Student: A tryptophan stands out on one helix of this binding site, among leucines and alanines. The target is a STAS domain-containing protein from Streptomyces, possibly just one domain of it, and the binder is a 91-residue minibinder.

The target sequence is: MRSREDDRLAITPLAVKDECAVLRFSGELDRASEEFYLDRIGAVVASGYRYLVLDVTALVFCDSRGLNCLLALRWLLHRREGRLMLACVGRRLASVLALTGSTEVLPVHTSVSEALRSLPAEQRPDWPPTGETHPGIPLHSPEPLETSWQREDNPHLPPGRDR

The starting design is: SDEAEFLSNGGNPAGELRRLIKRIEDEEPDEDYREFAGLVDELMQLVRDGADDEEIKEVLRKVIEKRNKFFGVNLSQSDEPLEEAIRDLRQ

How do they fit together?

Tutor: Computation, not measurement, supplies the structures and decides whether each edit helps, harms or leaves binding alone. That tryptophan is the target's W75. The binder's second helix lies against it and nearby L38, A72 and L76. The third helix reaches target F61, D63 and S64, while the fourth and fifth meet the stretch from R91 to G101.

Student: What about N to E at position 9 with R to W at position 19?

Tutor: The pair is predicted to be tolerated. These positions, in the binder's first and second helices, have no lasting contact with the target before or after. The binder settles a little differently, but the starting design remains the current lead.

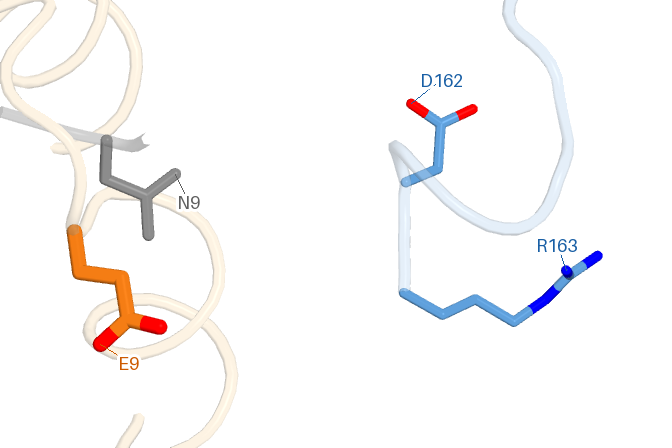
N to E at position 9 with target D162 and R163, showing the old side chain in gray, the new one in orange and target residues in blue. These views use one predicted model apiece and draw its polar contacts as dashes; the description keeps to bonds found in a majority of the models.

Student: And E to N at position 16 with A to R at position 37?

Tutor: Affinity is expected to stay about the same, so neither edit is kept. On the second helix, E16 forms salt bridges with target R79 and R80, which the shorter, neutral asparagine gives up. On the third, A37 only grazes target S64, whereas arginine hydrogen-bonds to S64 and N68. The binder also shifts, and gains and losses may cancel.

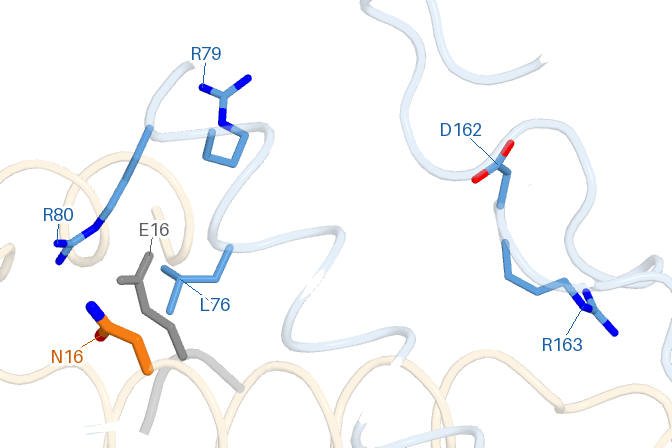
E to N at position 16, with target L76, R79 and R80.

Student: What does N to E at position 9 do alongside D to E at position 88?

Tutor: That variant is predicted to weaken binding and is dropped. Position 9 still contributes no stable contact. D88, on the fifth helix, both rests against target R91 and forms a salt bridge with it. Glutamate keeps the bridge but loses the close fit. Its extra length may be responsible, though this edit is not tested alone.

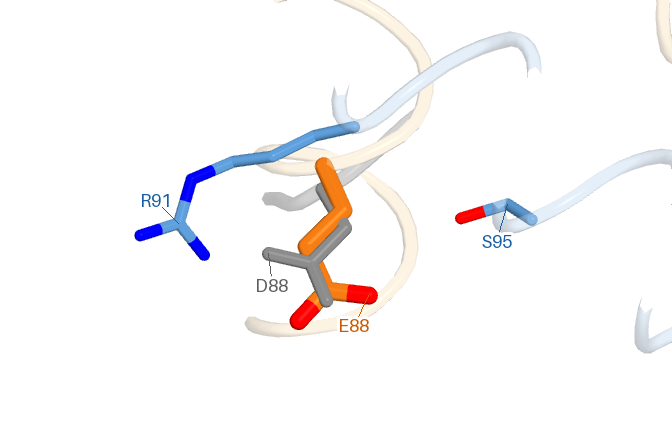
D to E at position 88, with target R91 and S95.

Student: How about P to F at position 81 and A to V at position 85?

Tutor: Together they are expected to enhance affinity, and this becomes the current lead. Neither original residue, both on the fifth helix, holds a contact with the target. Phenylalanine and valine both meet W149 in a target loop, and as the binder repositions, its L75 joins them and its F71 reaches target N154. Covering the tryptophan's broad ring with nonpolar side chains plausibly helps, but the credit belongs to the pair.

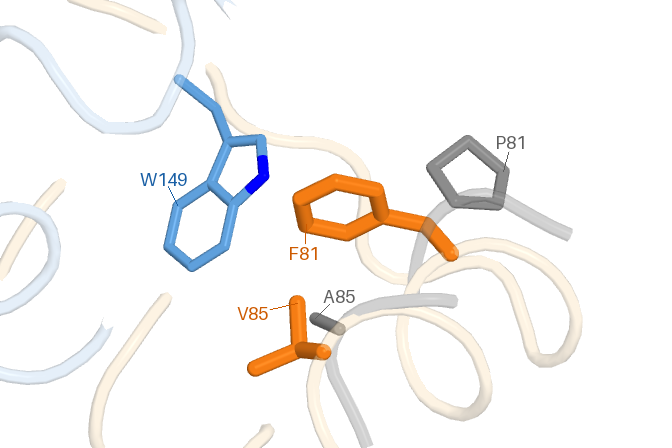
P to F at position 81 and A to V at position 85, with target W149.

Student: What follows from L to F at position 89?

Tutor: It is predicted to be damaging, so leucine stays. At the end of the fifth helix, L89 touches target S95 and hydrogen-bonds through its backbone to R92. Phenylalanine keeps these and also presses against R92 and L99, but the backbone hydrogen bond between binder D88 and target R92 disappears. The larger ring may push this helix end out of place.

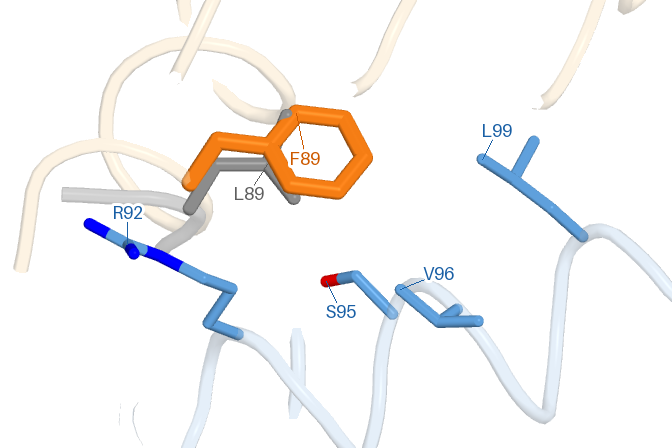
L to F at position 89, with target R92, S95, V96 and L99.

Student: And D to Y at position 88?

Tutor: That is expected to reduce affinity sharply, and it is discarded. Tyrosine still lies against target R91, but loses the salt bridge and the backbone hydrogen bond to R92. Binder F71 also parts from target N154. Taken with the glutamate variant, this suggests the position suits a side chain that is both acidic and short.

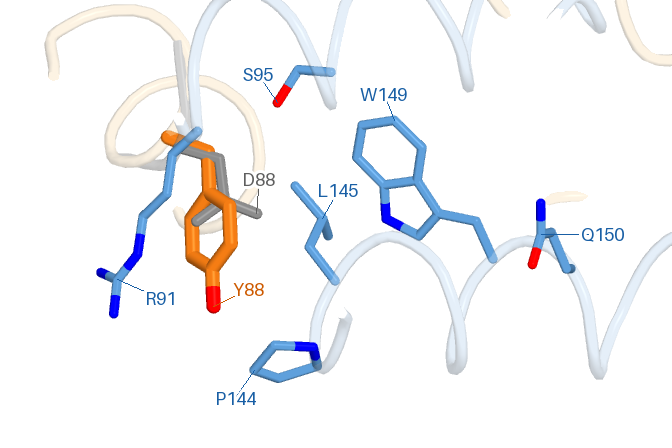
D to Y at position 88, with target R91, S95, W149 and Q150.

Student: What about R to M at position 67 with F to Y at position 71?

Tutor: The combination is predicted to be severely damaging and is not kept. In the current lead, R67 on the fourth helix hydrogen-bonds to the backbone of target A98 and L99 and forms a salt bridge with E152. Methionine touches A98 and L99 but can make neither kind of bond. Nearby, tyrosine adds a hydrogen bond to the backbone of target T100, yet loses phenylalanine's contacts with N154 and P155. Binder L75 and F81 also leave target W149, so a looser hold on that loop may contribute.

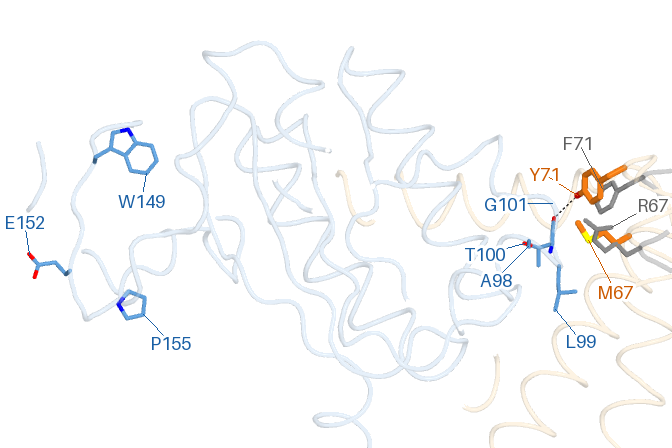
R to M at position 67 and F to Y at position 71, with target A98, L99, T100, G101 and E152.

Student: How does L to Y at position 20 fare?

Tutor: It is predicted to strengthen binding and becomes the current lead. Leucine on the second helix touches target A72, W75 and L76, and tyrosine keeps A72 and W75. Around it, binder E16 reaches W75, R18 pairs with target D39, and R23 moves away from the like-charged target R79. An aromatic ring probably suits the flat face of W75, though the neighbours' adjustments may matter too.

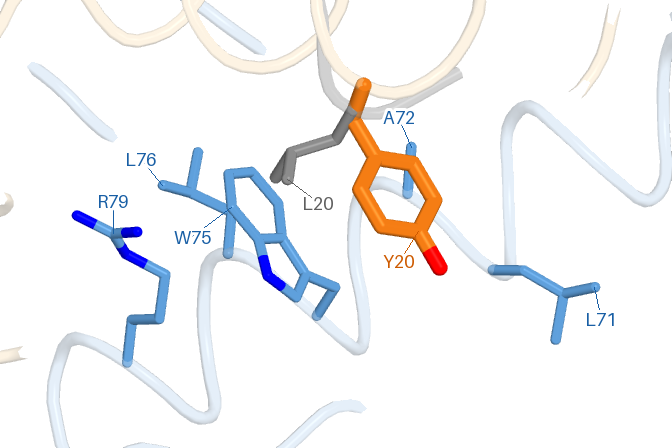
L to Y at position 20, with target A72, W75 and L76.

Student: And A to L at position 37 with R to M at position 67?

Tutor: Binding is predicted to weaken greatly, so the current lead stands. Leucine makes fuller contact with target S64 than alanine does, while methionine again forfeits the hydrogen bonds to the backbone of A98 and L99. Both variants containing M67 fare very poorly, which points to the lost arginine, although each has a second edit.

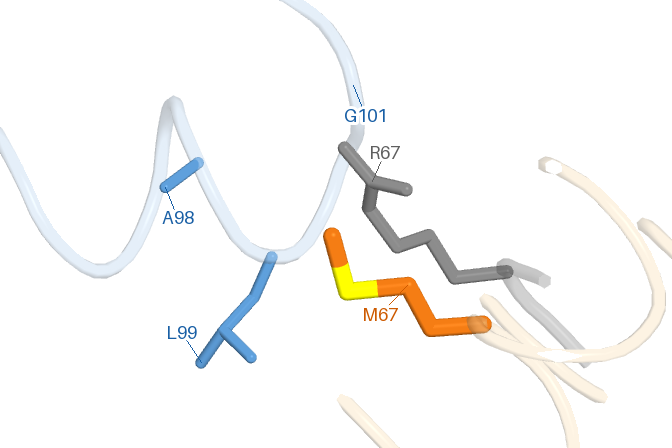
R to M at position 67, with target A98, L99 and G101.

Student: What about Y to W at position 20 with L to Q at position 89?

Tutor: A large drop in affinity is expected, and both are set aside. Tryptophan keeps target A72 and W75 and extends to L71. Glutamine hydrogen-bonds to the backbone of target R92 but loses leucine's contact with S95, and binder M44 separates from R92. Too much bulk at 20 or a polar side chain at 89 could be the cause.

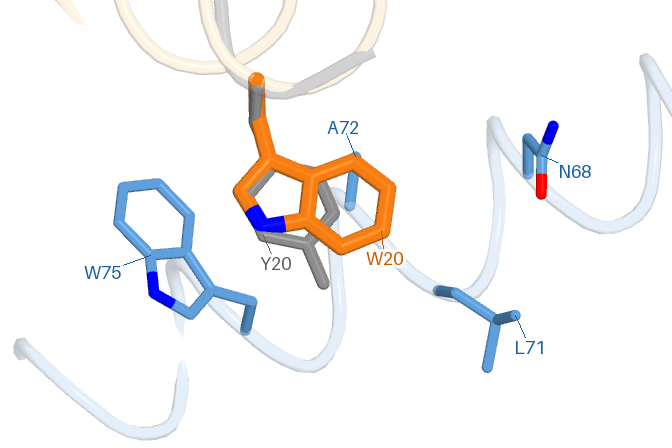
Y to W at position 20, with target N68, L71, A72 and W75.

Student: What happens with A to K at position 14?

Tutor: It is predicted to be tolerated, with no clear gain, and is not carried forward. Alanine on the second helix only skims target L38 and G42. Lysine lies along L38 and forms salt bridges with E35 and D39, but binder R18 loses its own bridge to D39. The new charge may largely replace an existing interaction.

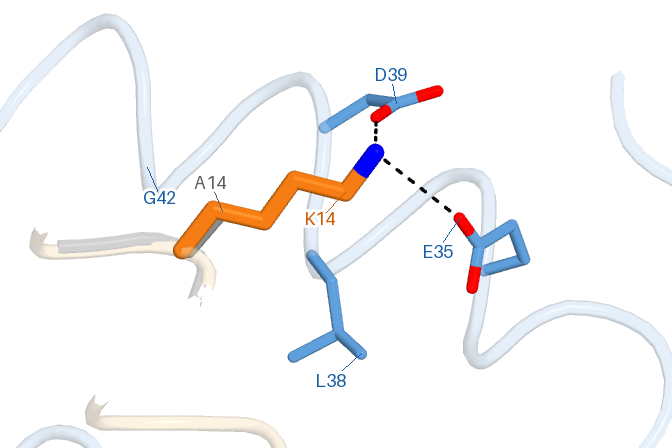
A to K at position 14, with target E35, L38, D39 and G42.

Student: And R to L at position 48?

Tutor: That edit is expected to reduce affinity, so arginine remains. From the third helix, R48 leans on target F61 and forms salt bridges with E28 and D30. Leucine keeps only the F61 contact, suggesting that this acidic patch needs a positive partner.

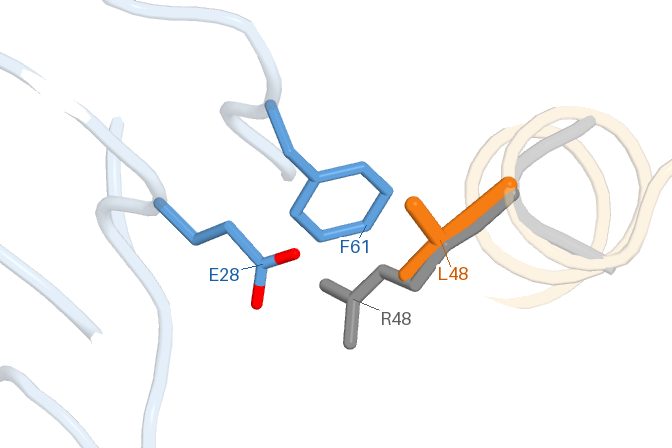
R to L at position 48, with target E28 and F61, the old binder being overlaid on the new pose.

Student: How about F to L at position 6 with A to E at position 14?

Tutor: The pair is predicted to be advantageous and becomes the current lead. Position 6, on the first helix, has no persistent target contact with either residue. Glutamate lies against target L38, but it sits near the like-charged E35 and D39, and binder R18 loses its bridge to D39. Lysine also reaches L38 without a predicted benefit, so the contacts do not explain this gain, and neither edit can be credited alone.

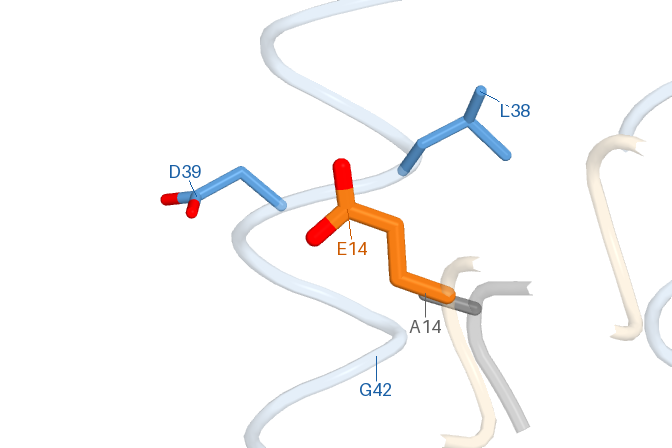
A to E at position 14, with target L38, D39 and G42, the old binder being overlaid on the new pose.

Student: What does Y to S at position 20 do?

Tutor: It is predicted to weaken binding, and tyrosine is retained. Serine touches target A72 but no longer reaches W75. Binder E16 also loses W75, and E25 loses a hydrogen bond to target N68. This supports the idea that position 20 needs enough side chain to cover the tryptophan.

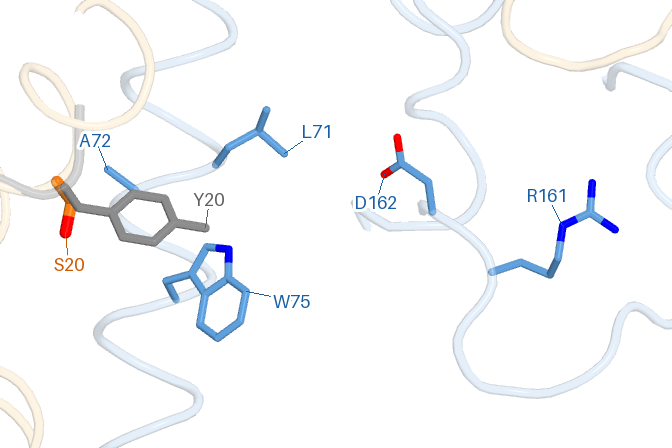
Y to S at position 20, with target L71, A72 and W75.

Student: And E to Q at position 16 with E to A at position 58?

Tutor: These are predicted to be tolerated, leaving the current lead in place. Glutamine keeps the contacts with target W75 and L76 but loses the salt bridge to R80, while binder L6 and L7 come against W75. Position 58, on the fourth helix, has no stable target contact either way. As with asparagine earlier, the charge at 16 looks dispensable, at least alongside these other edits.

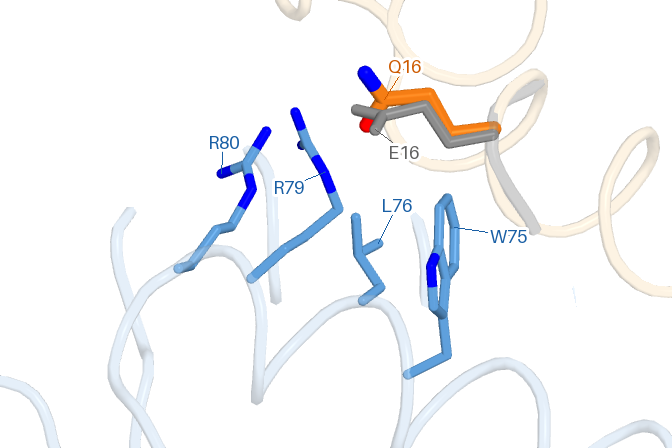
E to Q at position 16, with target W75, L76, R79 and R80.

Student: Which design is best overall?

Tutor: The one carrying F to L at position 6, A to E at position 14, L to Y at position 20, P to F at position 81 and A to V at position 85. It is expected to bind far more strongly than the starting design, and its interface is predicted with confidence.

Its sequence is: SDEAELLSNGGNPEGELRRYIKRIEDEEPDEDYREFAGLVDELMQLVRDGADDEEIKEVLRKVIEKRNKFFGVNLSQSDEFLEEVIRDLRQ

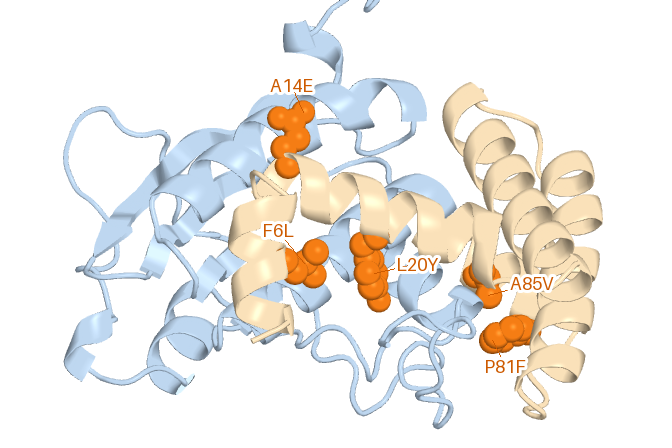
The final complex, with the target in pale blue, the binder in pale orange and side chains that differ from the start as orange spheres.

Student: So what does this target want from a binder?

Tutor: The predictions favor nonpolar cover for two target tryptophans: tyrosine at binder position 20 against W75, and phenylalanine at 81 together with valine at 85 against W149. Binder L17, I21, M44 and F71 supply further nonpolar contact, though none is varied alone.

Around these, they favor arginine at 48 for target E28 and D30, probably arginine at 67 for the backbone of A98 and L99, a short aspartate at 88 beside R91, and leucine at 89. Positions 14 and 16 appear more forgiving of charge. They argue against removing those arginines, enlarging 88 or 89, or shrinking 20 to serine, and they give no reason to expect that extra contacts alone will strengthen binding.